Biochemist: How does a minibinder grip a site that mixes greasy side chains with polar groups and backbone needing hydrogen bonds? The target is a phage tail assembly protein from Serratia symbiotica.

Target sequence: MFKMTSEARTMKVYNFQADTKEYIGESDAYIAPYTGLPVYCTEVAPGKEVDGYKLVFNGETWLKLADHRGTPIYDIQTGIRREVEELGELPDGVTTKEPKTTFDEWNGTDWVKNEARERQQQIQDATVLKRELTRKVSEQIEILSFAVNEGIATDDEEKKLKNMQIYRYKLNNVDVSQAPSILWPEP

Starting binder: MEPQGFQFKRDGKIVIISYAYNPENPDDKYYRVFIKDPEKKKYEYKEFKTEEEAIKYLKEKGLIE

Here is the predicted structure of the unmutated complex.
């Protein structure tokens, strides 16, 4: 433990970064009589610097903390990527392994694609598309059917109505369970 | 007396300035300048009796205006 004395002296000190407290090197320091240490240093020697680690002063001693900063990590529940910003061991609930698809699920060791969930999503997407296409053509069929029933439709409008009715018939026969290999009819 | 000071970064270098004086002779002042370039293992430091000398040194190093 450093103590002020009545004698001037030169001693070795160990300097650290003001904000992070990371070790930045040793130096000599002149200590005047009845004077403390220079700012941002300690008389406590750190251990040996080791690749992949940083020495951080906590006010009493040096901590040896793993330096993973800048490393991509992935939340094991969501797959969301972020970069390590703090010193120390990686937090619980993350992996350095990148998921390959949005259907990947963490099994404790690796990402494994959930094939059933992927297929269910493909069928759902096809179901939504079939519903939208059917709604749009049905709306137009209703308008044209009114014009034909009232005797005010042009010959082109009567032909268009028949074509839309054929398209809707083909659309209705689409089997969404065959997703993603669906042959969609053209209007 | 506990030295006073501050730390700043310039051109990627870390600069620490410490100021102290002998409490039994307050006119006996000194200023310590410590400079660390993170790209190099070596550091440099120098001690001065006056603030003007410390400022001149920092200006010569291009670390202050």
């Amino acid at each position: 433990m450093f103590k002020m004395t009545s004698e001037a002296r030169t001693m070795k000190v160990y300097n650290f970064q003001a904000d992070t407290k990371e070790y930045i090197g040793e130096s000599d320091a002149y200590i005047a009589p009845y004077t403390g240490l220079p700012v941002y240093c300690t008389e406590v020697a750190p251990g040996k610097e080791v690749d992949g680690y940083k020495l951080v002063f906590n006010g009493e001693t040096w901590l040896k903390l793993a330096d993973h900063r800048g490393t991509p990590i992935y939340d094991i529940q969501t797959g969301i990527r972020r970069e390590v910003e703090e010193l120390g061991e990686l937090p619980d609930g993350v992996t350095t392994k990148e998921p390959k698809t949005t259907f990947d699920e963490w099994n404790g060791t690796d990402w494994v694609k959930n094939e059933a969930r992927e297929r269910q999503q493909q069928i759902q997407d096809a179901t939504v598309l079939k519903r939208e296409l059917t709604r749009k053509v049905s709306e137009q069929i209703e308008i044209l059917s009114f014009a034909v029933n009232e005797g005010i439709a042009t010959d082109d409008e009567e032909k268009k109505l028949k074509n839309m009715q054929i398209y809707r018939y083909k659309l209705n026969n689409v089997d969404v369970s065959q997703a993603p290999s669906i042959l969609w009819p053209e209007p | 007396m506990e030295p006073q000071g501050f730390q700043f970064k310039r051109d990627g270098k870390i600069v620490i300035i410490s100021y102290a004086y002998n409490p039994e002779n307050p006119d006996d002042k000194y200023y310590r300048v410590f400079i660390k370039d993170p790209e190099k293992k070596k550091y440099e430091y120098k001690e001065f009796k006056t603030e003007e000398e410390a400022i001149k040194y920092l200006k010569e190093k291009g670390l202050i205006e």

Structural biologist: It has to cover the nonpolar patches without leaving buried polar groups unpaired. Every structure and outcome we discuss is computed, not measured.

Biochemist: The starting binder is our incumbent, the best design so far. Is its P3F mutant predicted to be a stronger binder or a weaker one?

Structural biologist: A weaker one. Binder P3, in a loop, rests against target T35, G36, L37 and P38. Phenylalanine may be too bulky there, but the mutant has no reliable pose to inspect.

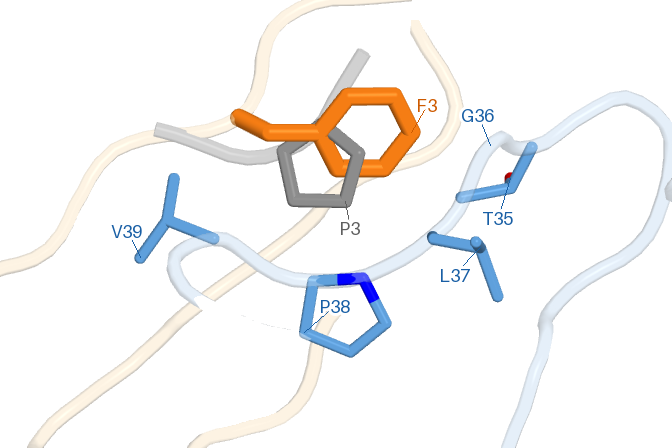
Binder P3F with target T35 through V39, showing the old side chain in gray, the new in orange and target residues in blue. These views use one predicted model apiece and draw its polar contacts as dashes; the text goes by what most predictions agree on, which may be fewer bonds.

Biochemist: Which is expected to bind more tightly, I14E or the incumbent?

Structural biologist: The incumbent, by far. Binder I14, on strand 2, lies against target Q17 and I24. The mutant cannot be placed confidently; a charge probably suits that partly greasy patch poorly.

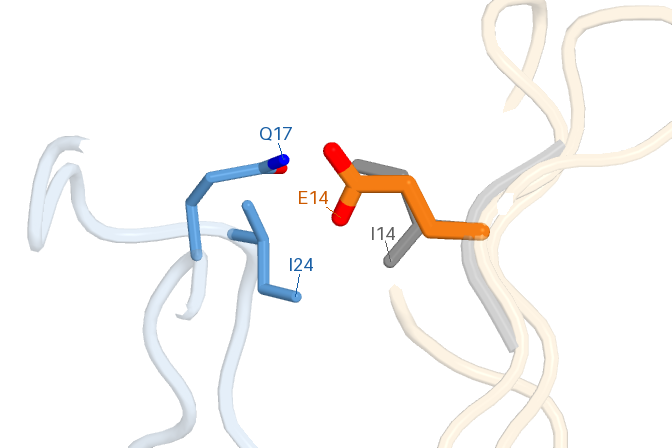
Binder I14E, superimposed on the earlier pose, with target Q17 and I24.

Biochemist: Is M1Q predicted to strengthen or weaken binding?

Structural biologist: To strengthen it, so this becomes the incumbent. The terminal residue keeps its backbone hydrogen bonds with target Y34 and G36, while binder Y30 gains one to the backbone of target A32. The local contacts don't explain the improvement.

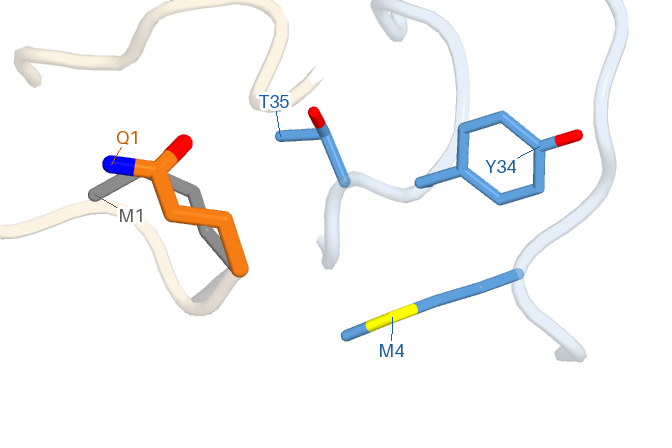
Binder M1Q with target M4, Y34 and T35.

Biochemist: Do P3D, K9Q, I14V and E47M together give a stronger or weaker predicted binder?

Structural biologist: A much weaker one, with no dependable pose. Besides altering the packing residues P3 and I14, this replaces binder K9, hydrogen-bonded to target Q17, and binder E47, bonded to the backbone of target Y30. No single replacement can be blamed.

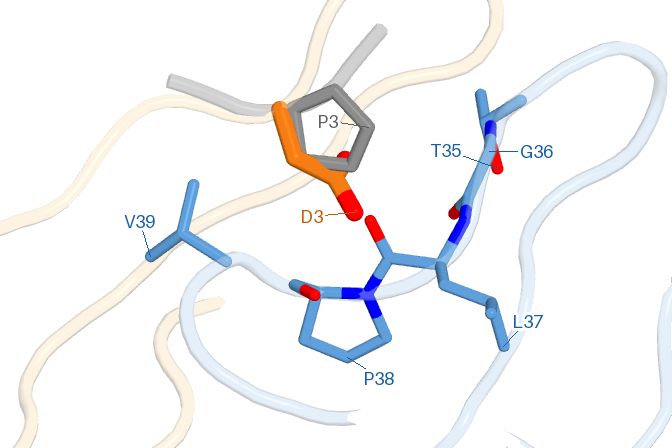
Binder P3D with target T35 through V39.

Biochemist: Between P23E and the incumbent, which has the tighter computed binding?

Structural biologist: The incumbent, by a wide margin. Binder P23, in a loop, leans on target Y34, which glutamate only grazes. Hydrogen bonds from binder K9 to target Q17 and binder Y30 to target A32 also disappear.

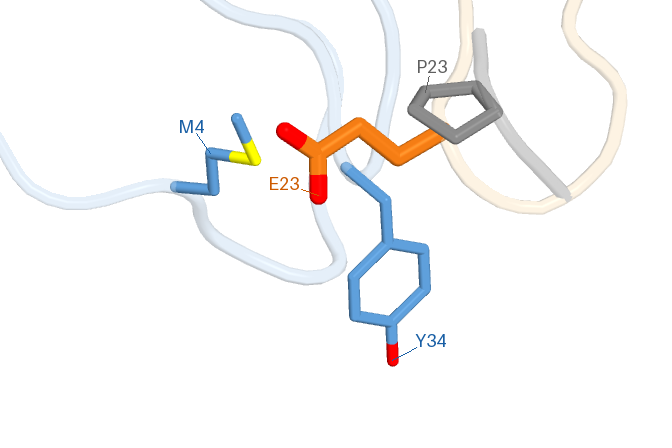
Binder P23E with target M4 and Y34, the old binder superimposed on the new pose.

Biochemist: Is P23Y expected to help or hurt binding?

Structural biologist: To hurt it greatly. Proline's contact with target Y34 gives way to an uncertain pose. Since an acid and an aromatic both fare badly, I infer that proline's rigid ring shapes this loop.

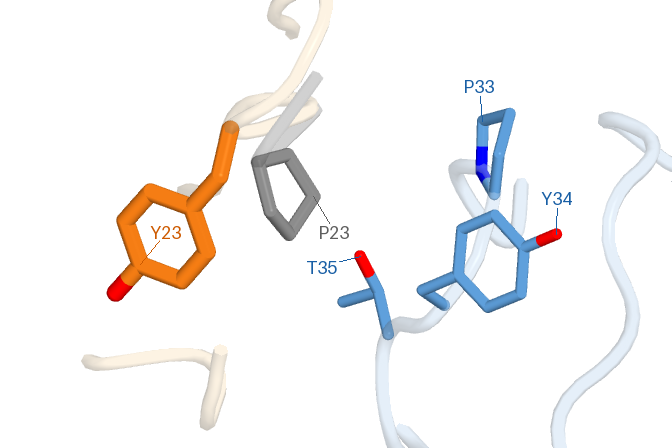
Binder P23Y with target P33, Y34 and T35.

Biochemist: Is F34E modelled as a stronger binder or a weaker one?

Structural biologist: Far weaker. Binder F34, on strand 3, covers target N15, I24 and S27. No convincing pose emerges with glutamate, presumably because it trades a broad nonpolar face for a charge that is costly to bury.

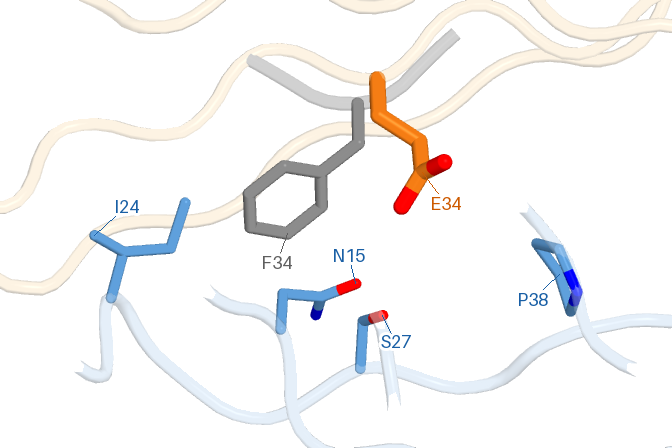
Binder F34E, overlaid on the earlier pose, with target N15, I24, S27 and P38.

Biochemist: Take E2P, G5A, Q7M and F34T together. Is mutant or incumbent predicted to hold tighter?

Structural biologist: The incumbent, by far, and the mutant's placement is unresolved. Binder E2 touches target M4, and binder G5 skims target V39. Binder Q7, on strand 1, hydrogen-bonds to the backbone of target F16 and A18. Methionine lacks its amide, and threonine lacks the ring of binder F34, but the effects can't be separated.

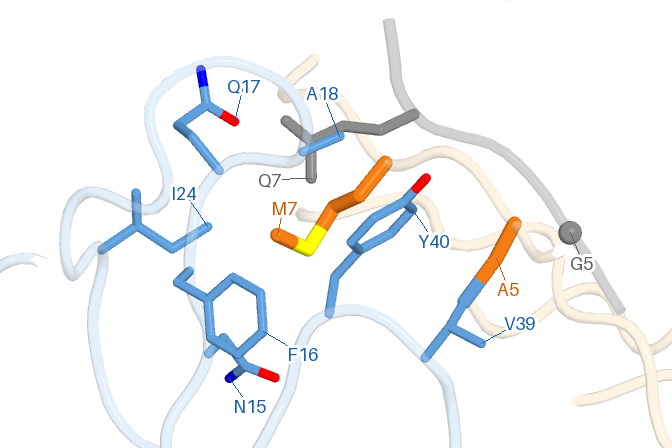
Binder Q7M and G5A with target N15 through A18, I24, V39 and Y40.

Biochemist: Does I14P raise or lower predicted affinity?

Structural biologist: It lowers it sharply. Isoleucine's packing against target Q17 and I24 gives way to no trustworthy pose. Proline has no backbone NH and may distort the strand; like glutamate, it is probably a poor substitute for a branched hydrophobic side chain.

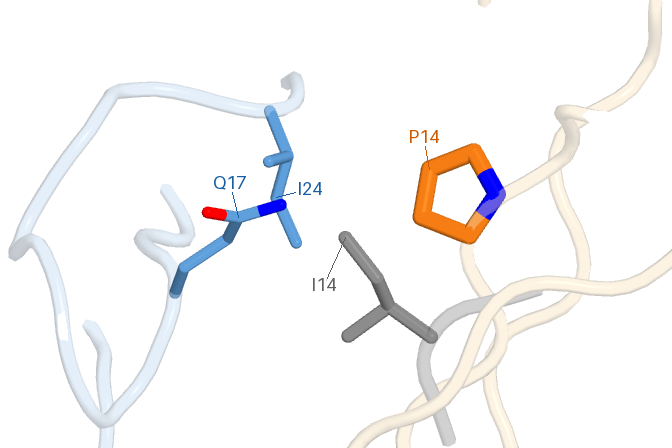
Binder I14P with target Q17 and I24.

Biochemist: Compare Y30E with the incumbent. Which is modelled to bind better?

Structural biologist: The incumbent, by a lot. On binder strand 3, glutamate still touches the target's own Y30 but loses tyrosine's packing and backbone hydrogen bond with target A32. Hydrogen bonds from binder R32 and Y45 rearrange, apparently without making up for the ring's reach.

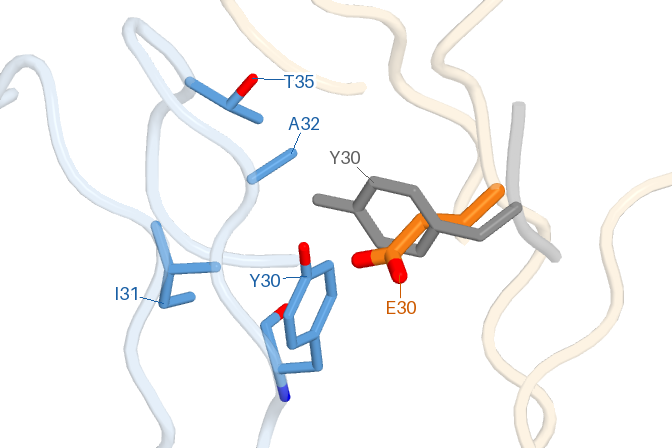
Binder Y30E with target Y30, I31, A32 and T35.

Biochemist: Which describes F6I in the predictions, stronger or weaker?

Structural biologist: Weaker. Either residue at this strand 1 position only brushes target V39 and Y40, so the contacts offer no explanation.

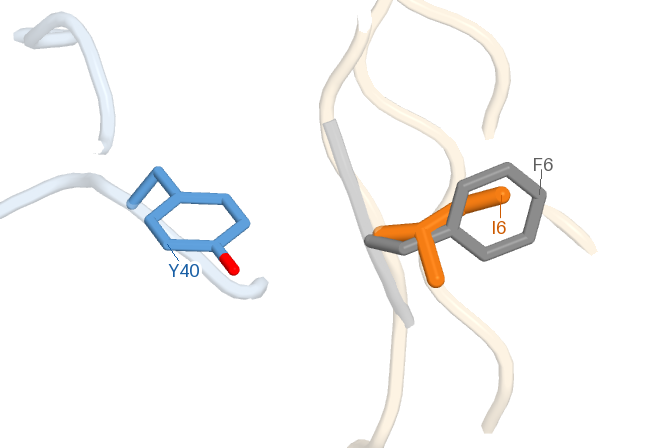
Binder F6I with target Y40.

Biochemist: Which has the higher expected affinity, G5L or the incumbent?

Structural biologist: The incumbent, by a large margin. Binder G5, on strand 1, scarcely meets target V39, and leucine leaves the pose uncertain. There may be little room for a side chain, or the backbone may need glycine's freedom.

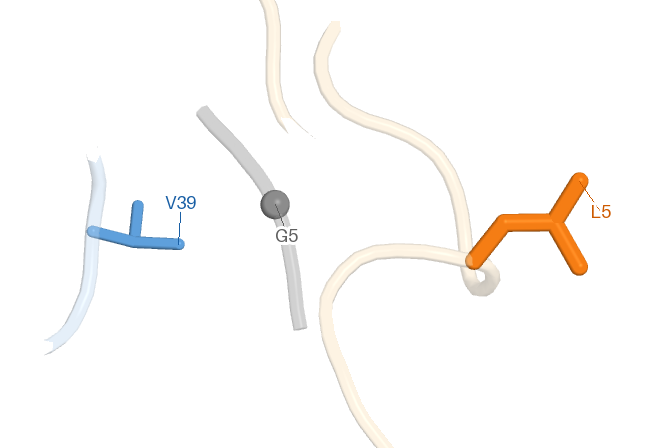
Binder G5L, placed on the earlier pose, with target V39.

Biochemist: Is K36Y predicted to strengthen or weaken binding?

Structural biologist: To strengthen it, and it joins M1Q in the incumbent. On strand 3, tyrosine sits against target I24 as lysine does, and a ring plausibly suits that nonpolar partner better. Binder F34 also gains contact with target G25, and binder N22 with target A32. Binder R32 swaps a hydrogen bond to the backbone of target D28 for one to target N15.

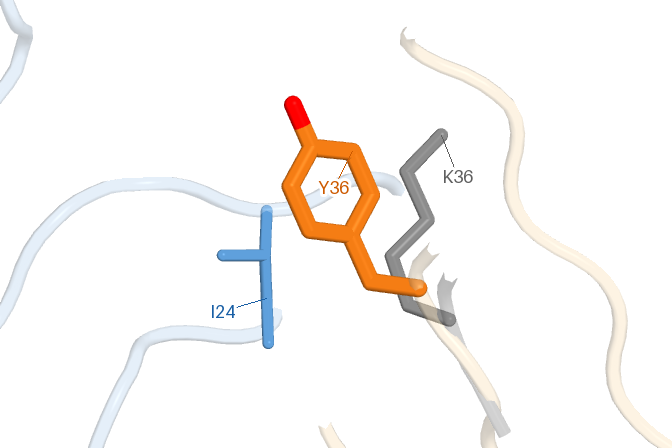
Binder K36Y with target I24.

Biochemist: Does E24K make a stronger or weaker computed binder?

Structural biologist: A weaker one. Either loop residue touches target Y34, but binder Q7 loses its bond to the backbone of target F16, and binder N22 and R32 lose contact with target A32 and A29, respectively. A bond gained from binder Y43 to the backbone of target E26 seemingly doesn't compensate.

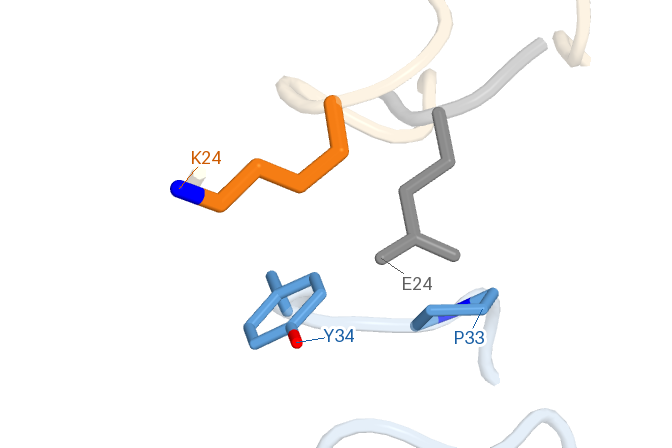
Binder E24K with target P33 and Y34.

Biochemist: With E2N, Y21F, R32H and A54M together, is mutant or incumbent predicted to bind more tightly?

Structural biologist: The mutant, so all four replacements are kept. On strand 3, binder H32 retains arginine's hydrogen bond to target S27 and contact with target A29, but gives up target N15 and P38. Binder positions 2 and 21 remain marginal contacts, and helix position 54 has no persistent one. Binder Q1 gains a hydrogen bond to target T35, while binder N22 and P23 let go of target A32 and Y34, respectively. These shifts don't clearly explain the gain, and no one replacement earns the credit.

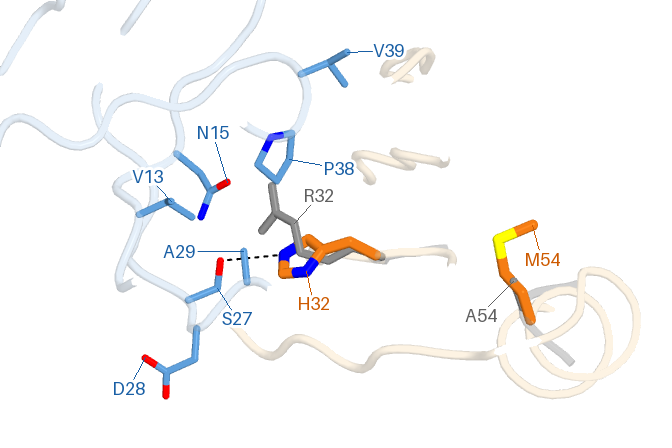
Binder R32H and A54M with target residues including N15, S27, A29 and P38.

Biochemist: Which design is best overall?

Structural biologist: The one carrying M1Q, E2N, Y21F, R32H, K36Y and A54M. It is predicted to bind far better than the start, with a confidently modelled interface.

Final binder: QNPQGFQFKRDGKIVIISYAFNPENPDDKYYHVFIYDPEKKKYEYKEFKTEEEMIKYLKEKGLIE

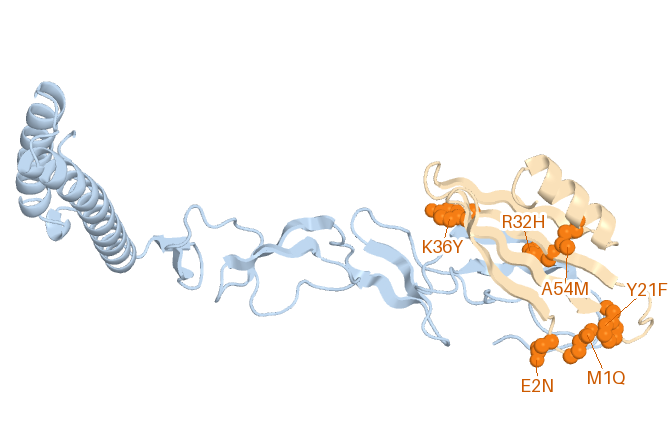
The final complex, with the target pale blue, the binder pale orange and side chains that differ from the start as orange spheres.

Biochemist: So what does this target want from a binder?

Structural biologist: The predictions favor a sheet that covers target I24 with hydrophobic and aromatic side chains, here binder I14, F34 and Y36. Binder I16 meets target Y40, and the tyrosine at binder position 30 spans target Y30 and A32. Polar binder residues Q7, S18 and E47 hydrogen-bond to target backbone, while binder H32 bonds to target S27 and binder K9 pairs with target D19. At the binder's N terminus, the Q1 backbone and the P3 ring hold the target loop from Y34 to P38.

They also favor keeping binder G5, F6, E24 and the prolines at 3 and 23. They argue against glutamate at binder positions 14, 23, 30 and 34, proline at 14, and bulky replacements at 3, 5 and 23.